# Substitutions in a minibinder directed at a Bacillales CdiI immunity protein

Target sequence: MYNSYDYLEELEDFLGGTFHQDIGSPEQALNEFINEVSKECLLSTIKDCEKFLNSNLTKQEKESFIQNNAEVYFPAIELTPLQWLNKLVQQMKEAVKTK

Starting binder sequence: SAERELIEELAEQAKPIESKEDVAILRSSLRRLFGAGFRIAGRRELTPEEKEEKFERKLASFLDQELKSPAARAAFAAIAEAGRERMLAVIRSQ

The target is a CdiI immunity protein domain-containing protein from Bacillales, and the binder is a 94-residue minibinder. The site is largely helical and acidic: it includes target Glu9, Glu10, Glu12, Asp13 and Glu36, together with Gly16, Gly17 and the loop residues His20 and Ser38. The binder approaches it with helices 2 and 3 and the loops that follow them.

All structures and binding outcomes described here are computed predictions, and none comes from an assay. Each variant carries a substitution in the parent sequence, meaning the best binder up to that point.

## 1. p.Lys68Trp

Binder loop residue Lys68 rests against target Asn35 and hydrogen-bonds to its backbone, while lying near the like charge of target Lys99. Relative to the parent sequence, p.Lys68Trp weakens the predicted association. Trp68 finds no lasting partner, the binder shifts, and its Glu66 parts from target Ser38 and Cys41. The lysine's contacts seem to outweigh any repulsion.

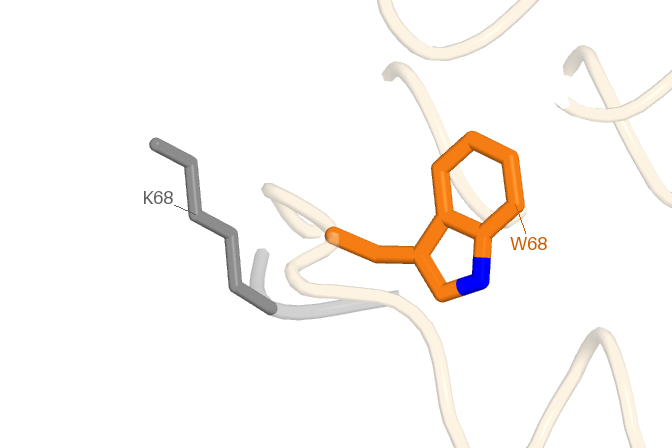
The p.Lys68Trp site, with the old binder overlaid on the new pose, the old side chain gray and the new one orange; target residues, blue elsewhere, are too distant to draw. The close-ups each come from a single predicted structure, whose polar contacts are dashed; the text goes by what most predictions agree on, which may be fewer bonds.

## 2. p.Phe62Gln

Phe62, in binder helix 3, has no consistent contact with the target. With p.Phe62Gln in place, the binder is predicted to underperform the parent sequence by a wide margin. No reliable binding mode emerges. Interface contacts do not explain this, although the aromatic ring may support the binder's own fold.

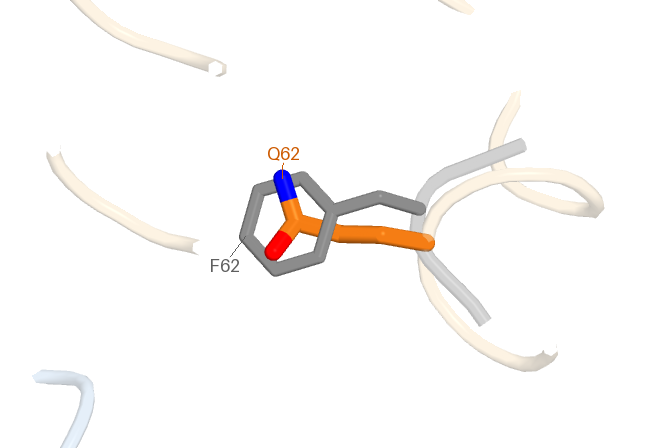
The p.Phe62Gln site, with no target residue near enough to show.

## 3. p.Ala36Asp

Ala36, in binder helix 2, only grazes target Asp13. The p.Ala36Asp variant is expected to bind far less strongly than the parent sequence. Its placement is uncertain, probably because the substitution brings a larger, negatively charged side chain up against a target carboxylate.

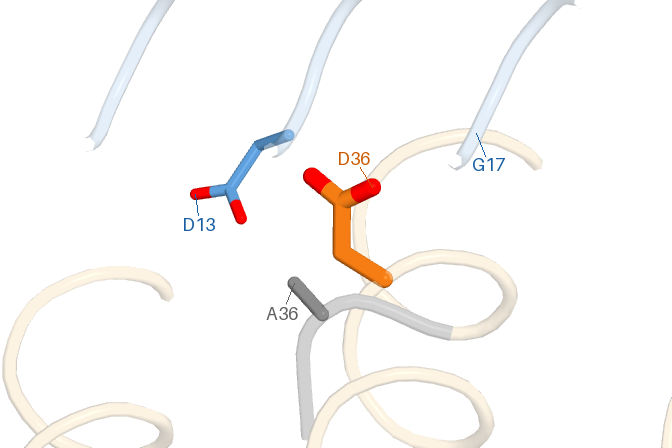
The p.Ala36Asp site with target Asp13 and Gly17.

## 4. p.Leu67Glu

Binder loop residue Leu67 brushes target Glu36 and Ser38. In silico, the affinity of the p.Leu67Glu variant declines relative to the parent sequence. Glu67 holds no stable contact, and the binder sits differently on the target. Repulsion from target Glu36 is a plausible cause.

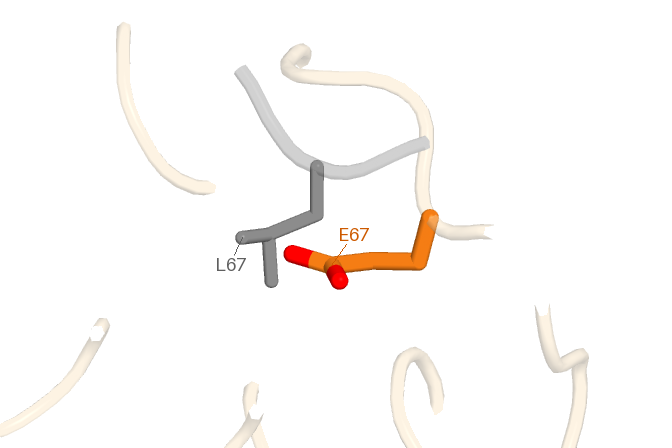
The p.Leu67Glu site, with the old binder overlaid on the new pose and no target residue in range.

## 5. p.Leu67Met

Here methionine replaces Leu67, with its marginal contacts to target Glu36 and Ser38. Relative to the parent sequence, p.Leu67Met weakens the modelled association. Met67 does not steadily engage the target. Binder Ala36 now rests on target Asp13, but binder Gln65 and Glu66 lose their backbone hydrogen bonds to target Ser38, and Glu66 leaves target Cys41. Even an uncharged replacement can apparently unsettle this loop.

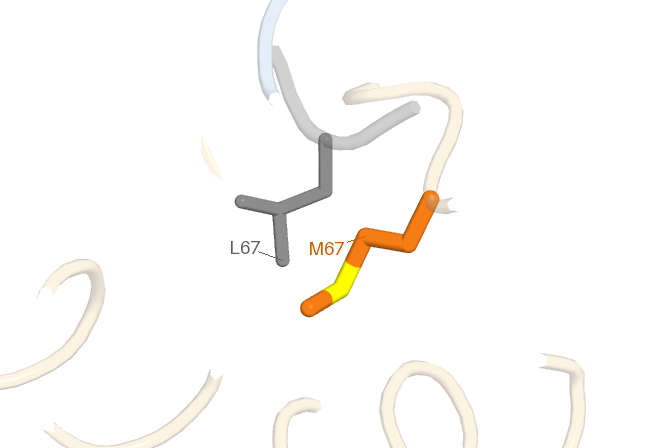
The p.Leu67Met site, with the old binder overlaid on the new pose and no target residue close enough to draw.

## 6. p.Ile25His

Ile25, in binder helix 2, lies against target Glu36. With p.Ile25His in place, the binder is predicted to underperform the parent sequence. His25 keeps that contact, while binder Glu66 separates from target Cys41. The ring may fit less well than a branched aliphatic group, though the local contacts show no clear cause.

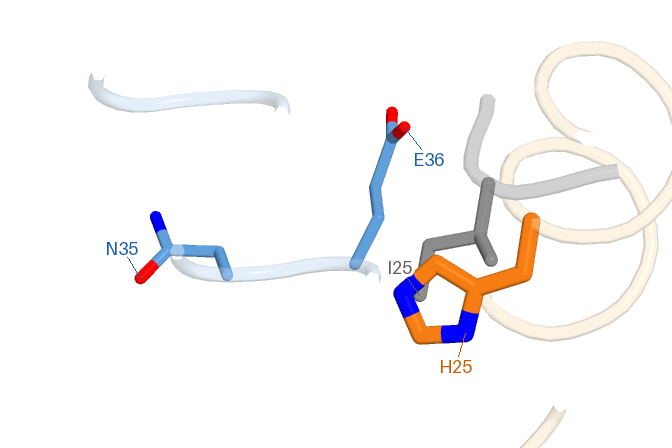
The p.Ile25His site with target Asn35 and Glu36.

## 7. p.Arg43Gln

Arg43, in the loop after binder helix 2, forms a salt bridge with target Glu9. The p.Arg43Gln variant is computed to bind much less strongly than the parent sequence. It cannot be placed on the target with confidence. Glutamine is polar but shorter and neutral, which suggests that charge, reach or both matter here.

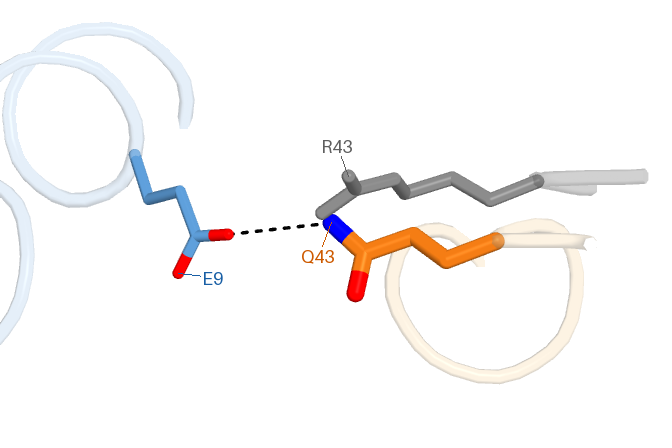
The p.Arg43Gln site with target Glu9.

## 8. p.Ile25Arg

This substitution puts a positive charge where binder Ile25 meets target Glu36. In silico, the affinity of the p.Ile25Arg variant falls below that of the parent sequence. Arg25 touches the glutamate without forming a salt bridge. Binder Arg32 loses contact with target Gly17, and binder Glu66 with target Ser38 and Cys41. Opposite charges presumably help only when geometry lets them pair.

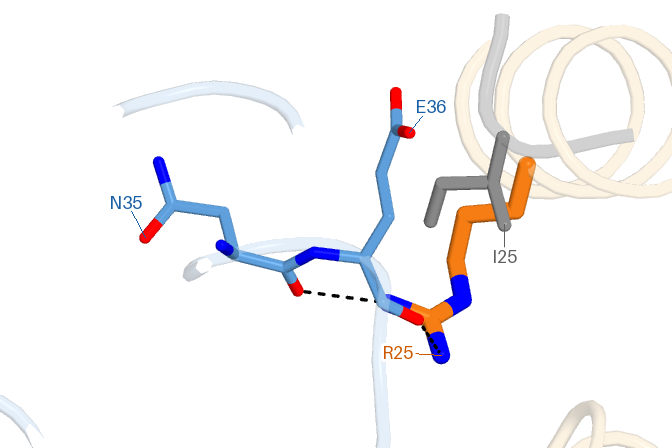
The p.Ile25Arg site with target Asn35 and Glu36.

## 9. p.Lys68Arg

Arginine keeps the charge of binder Lys68, which hydrogen-bonds to the backbone of target Asn35 near target Lys99. Relative to the parent sequence, p.Lys68Arg weakens the predicted association. The bound arrangement becomes uncertain. Taken with the tryptophan variant, this suggests that lysine's slender chain and compact amine fit better than a broad, flat group.

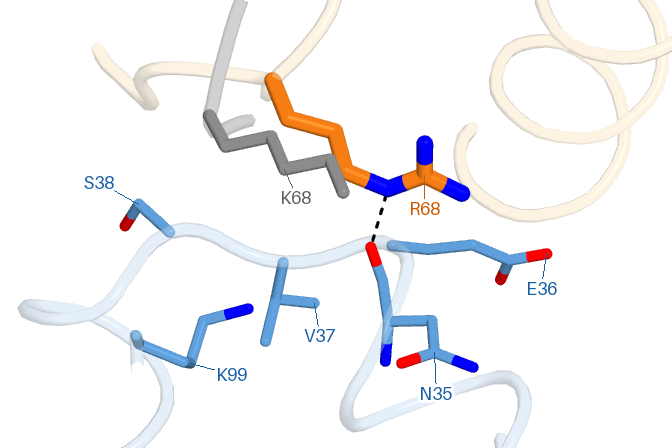
The p.Lys68Arg site with target Asn35, Glu36, Val37, Ser38 and Lys99.

## 10. p.Arg31Lys

Arg31, in binder helix 2, lies against target His20 and hydrogen-bonds to it. With p.Arg31Lys in place, the binder is predicted to fall far short of the parent sequence. No well-defined complex results. Since the charge is conserved, the histidine probably favors the planar surface and hydrogen-bonding geometry of arginine's guanidinium group.

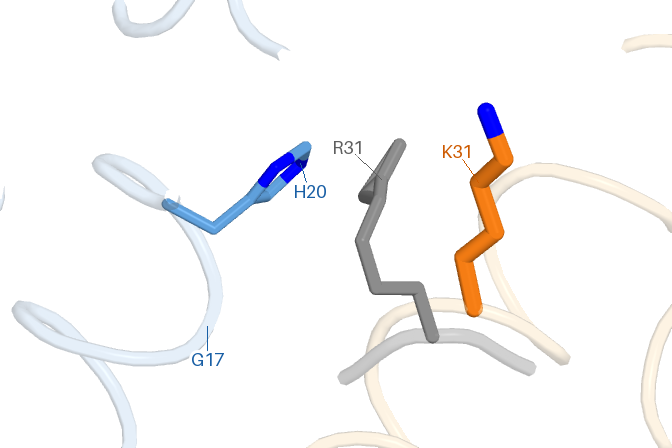
The p.Arg31Lys site with target Gly17 and His20.

## 11. p.Glu45Tyr

Binder loop residue Glu45 has no persistent partner on the target. The p.Glu45Tyr variant is expected to bind more strongly than the parent sequence, and it becomes the new parent. Tyr45 hydrogen-bonds to target Glu9. Nearby, binder Arg39 gains close contact with target Asp13, while binder Arg43 settles against target Glu9 and forms a salt bridge with target Glu12. The gain likely comes from exchanging a negative charge near an acidic patch for a long hydrogen-bond donor.

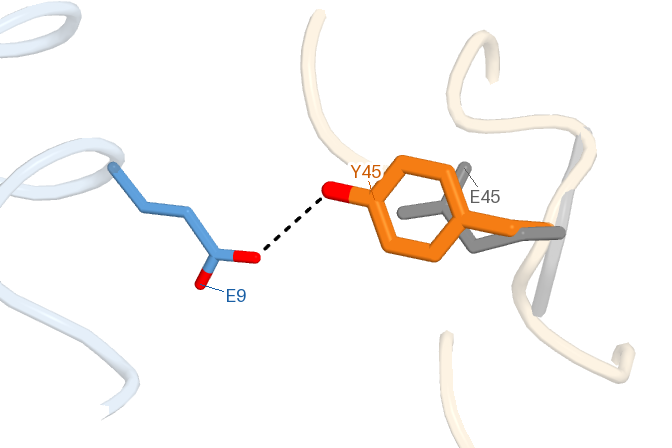
The p.Glu45Tyr site with target Glu9, the old binder overlaid on the new pose.

## 12. p.Ile25Arg

Binder Ile25, still against target Glu36, is again changed to arginine, now alongside Tyr45. In silico, the affinity of the p.Ile25Arg variant declines sharply relative to the parent sequence. Arg25 once more touches the glutamate without a salt bridge. The preference for isoleucine holds in both backgrounds, but the contacts do not explain the size of this drop.

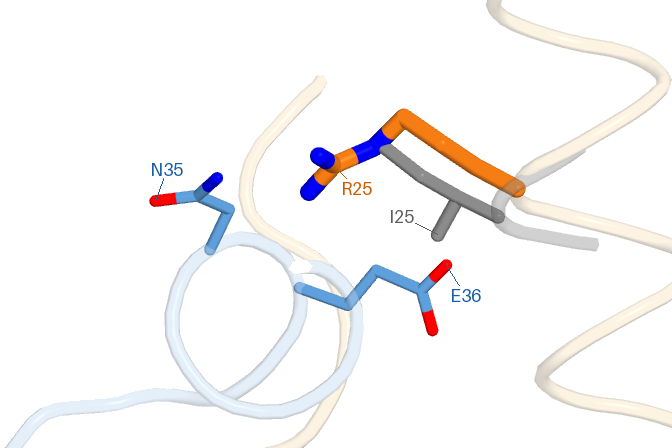
The p.Ile25Arg site with target Asn35 and Glu36.

## 13. p.Gln65Pro

In the current parent, binder loop residue Gln65 only skims target Glu36 and Val37. Relative to that sequence, p.Gln65Pro greatly weakens the modelled association. Pro65 retains a faint contact with target Glu36. So little direct contact is lost that the cause may lie in the backbone, which proline restricts and deprives of an amide hydrogen.

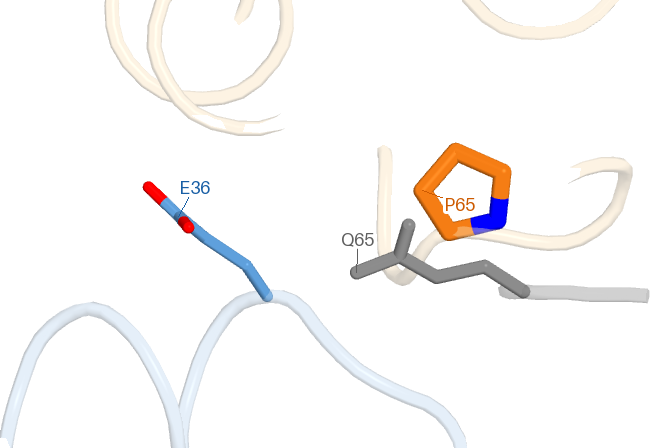
The p.Gln65Pro site with target Glu36, the old binder overlaid on the new pose.

## 14. p.Tyr45Asn

Binder Tyr45 hydrogen-bonds to target Glu9. With p.Tyr45Asn in place, the binder is predicted to underperform the parent sequence severely. Asn45 makes no sustained contact, and binder Arg39 loses its packing against target Asp13. Asparagine is also a neutral donor, so tyrosine's advantage probably depends on its reach or ring, beyond simply removing the original charge.

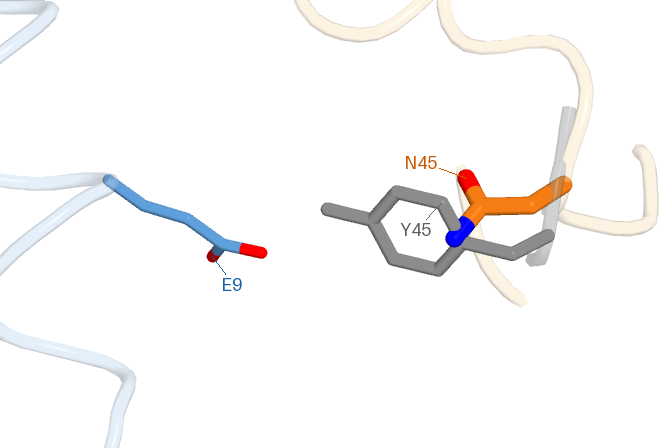
The p.Tyr45Asn site with target Glu9.

## 15. p.Arg32Tyr

Arg32, in binder helix 2, lies across target Gly17 and Phe33 and forms a salt bridge with target Glu36. The p.Arg32Tyr variant is computed to bind far less strongly than the parent sequence. It has no dependable position on the target. A rigid, neutral ring presumably cannot supply arginine's combination of flexible packing and ion pairing.

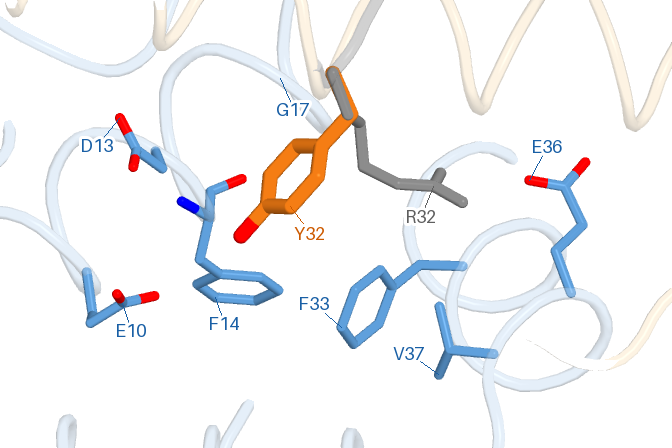
The p.Arg32Tyr variant overlaid on the earlier pose, with target residues including Gly17, Phe33 and Glu36.

## 16. p.Ser28Glu

Ser28, in binder helix 2, hydrogen-bonds to target Glu36. In silico, the affinity of the p.Ser28Glu variant drops steeply relative to the parent sequence. The complex is poorly defined. A small donor has become a longer carboxylate, which likely repels the glutamate that serine engages.

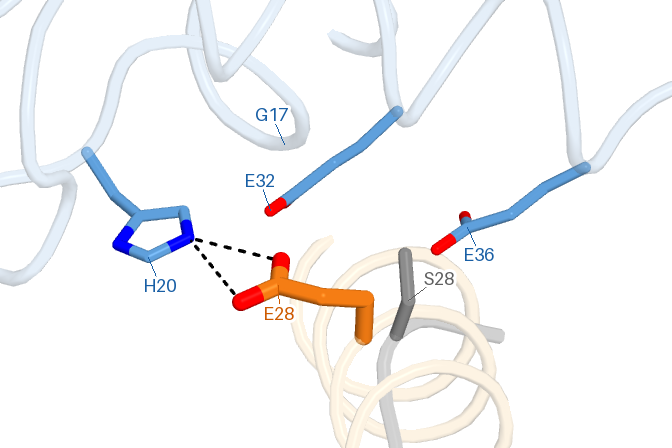
The p.Ser28Glu site with target Gly17, His20, Glu32 and Glu36.

## 17. p.Leu67Thr

In the current parent, binder Leu67 has no stable contact with the target. Relative to that sequence, p.Leu67Thr strengthens the predicted association, and it is carried forward with Tyr45. Thr67 nestles against target Glu36 and hydrogen-bonds to its backbone. Its hydroxyl plausibly provides a donor that leucine, glutamate and methionine lack, although the latter two were assessed without Tyr45.

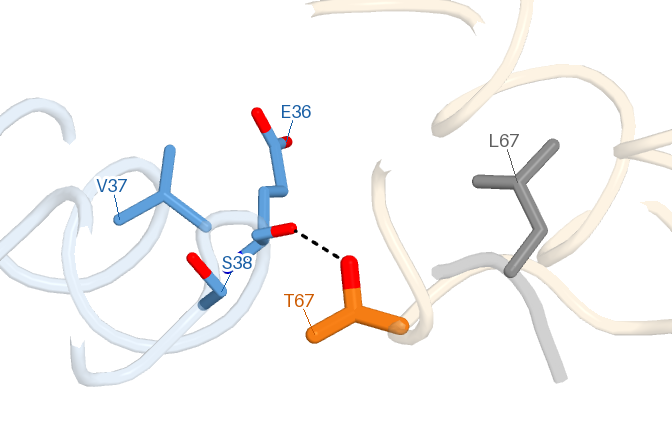
The p.Leu67Thr site with target Glu36, Val37 and Ser38.

## 18. p.Arg39Met

Arg39, in binder helix 2, lies along target Glu12 and Asp13 and forms a salt bridge with the aspartate. With p.Arg39Met in place, the binder is predicted to trail the parent sequence by a large margin. No trustworthy binding mode remains. Methionine is also long and flexible, so the missing charged tip is the likely cause.

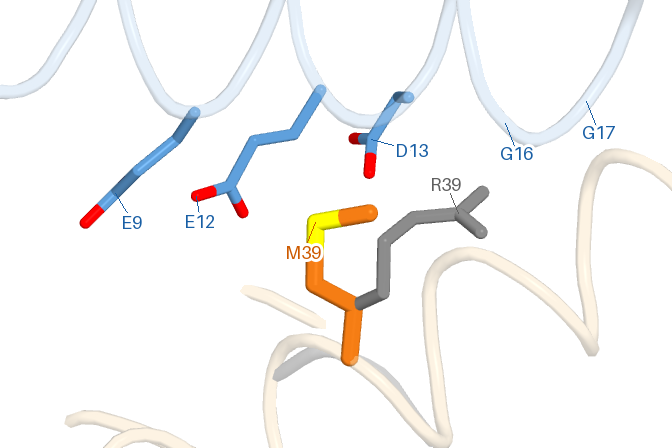
The p.Arg39Met variant overlaid on the earlier pose, with target Glu9, Glu12, Asp13, Gly16 and Gly17.

## 19. p.Arg43Leu

Binder Arg43 now rests on target Glu9 and forms salt bridges with target Glu12 and Asp13. The p.Arg43Leu variant is expected to bind much less strongly than the parent sequence. Its position on the target is unresolved. As with glutamine, a shorter, neutral side chain seems unable to stand in for arginine among these carboxylates.

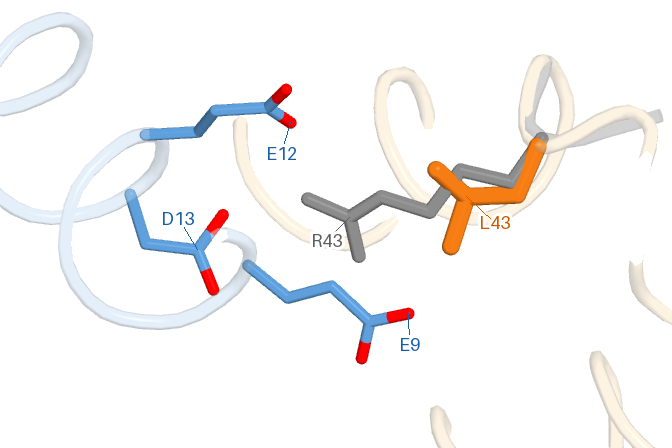
The p.Arg43Leu variant overlaid on the earlier pose, with target Glu9, Glu12 and Asp13.

## Resulting design and preferences of the target

The best design overall is p.Glu45Tyr + p.Leu67Thr, from variant 17. Its predicted binding is far better than that of the starting design, and its interface is modelled with confidence.

Final binder sequence: SAERELIEELAEQAKPIESKEDVAILRSSLRRLFGAGFRIAGRRYLTPEEKEEKFERKLASFLDQETKSPAARAAFAAIAEAGRERMLAVIRSQ

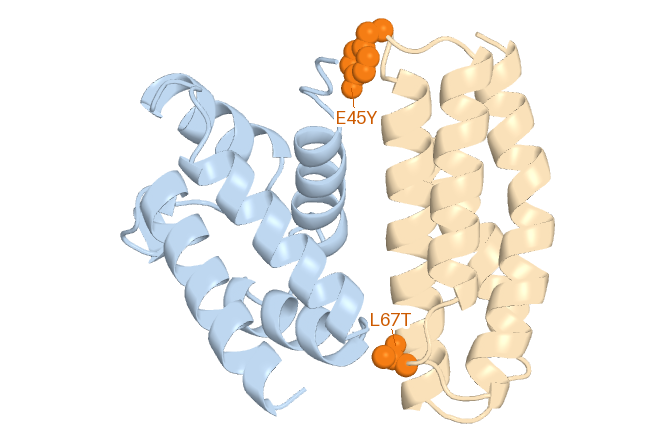
The whole final complex, with the target pale blue, the binder pale orange and the substituted side chains, Tyr45 and Thr67, as orange spheres.

The predictions favor long, positively charged side chains facing the target's acidic helix. Binder Arg39 pairs with target Asp13, and binder Arg43 with target Glu12 and Asp13; every neutral replacement tried at these positions is very costly. Binder Lys54 pairs with target Asp6 and Glu9, binder Lys58 with target Glu10 and Asp13, and, away from that helix, binder Arg4 with target Asp22, although no variant tests these residues. Arginine is also favored over lysine at binder position 31, against target His20, and over tyrosine at position 32, where it reaches target Thr18, Phe33 and Glu36.

Around these charges, the predictions favor hydroxyl groups on side chains of suitable length: a long tyrosine at binder position 45 for target Glu9, a small serine at 28 for target Glu36, and a threonine at 67 for the backbone of that same glutamate.

They disfavor acidic residues at binder positions 28, 36, 45 and 67, proline at 65, and histidine or arginine in place of Ile25. Conserving charge is no guarantee, as the exchanges at binder Arg31 and Lys68 indicate. Nor is a residue free to change merely because it lacks a target contact: the predictions strongly prefer binder Phe62 to glutamine, possibly for the sake of the fold.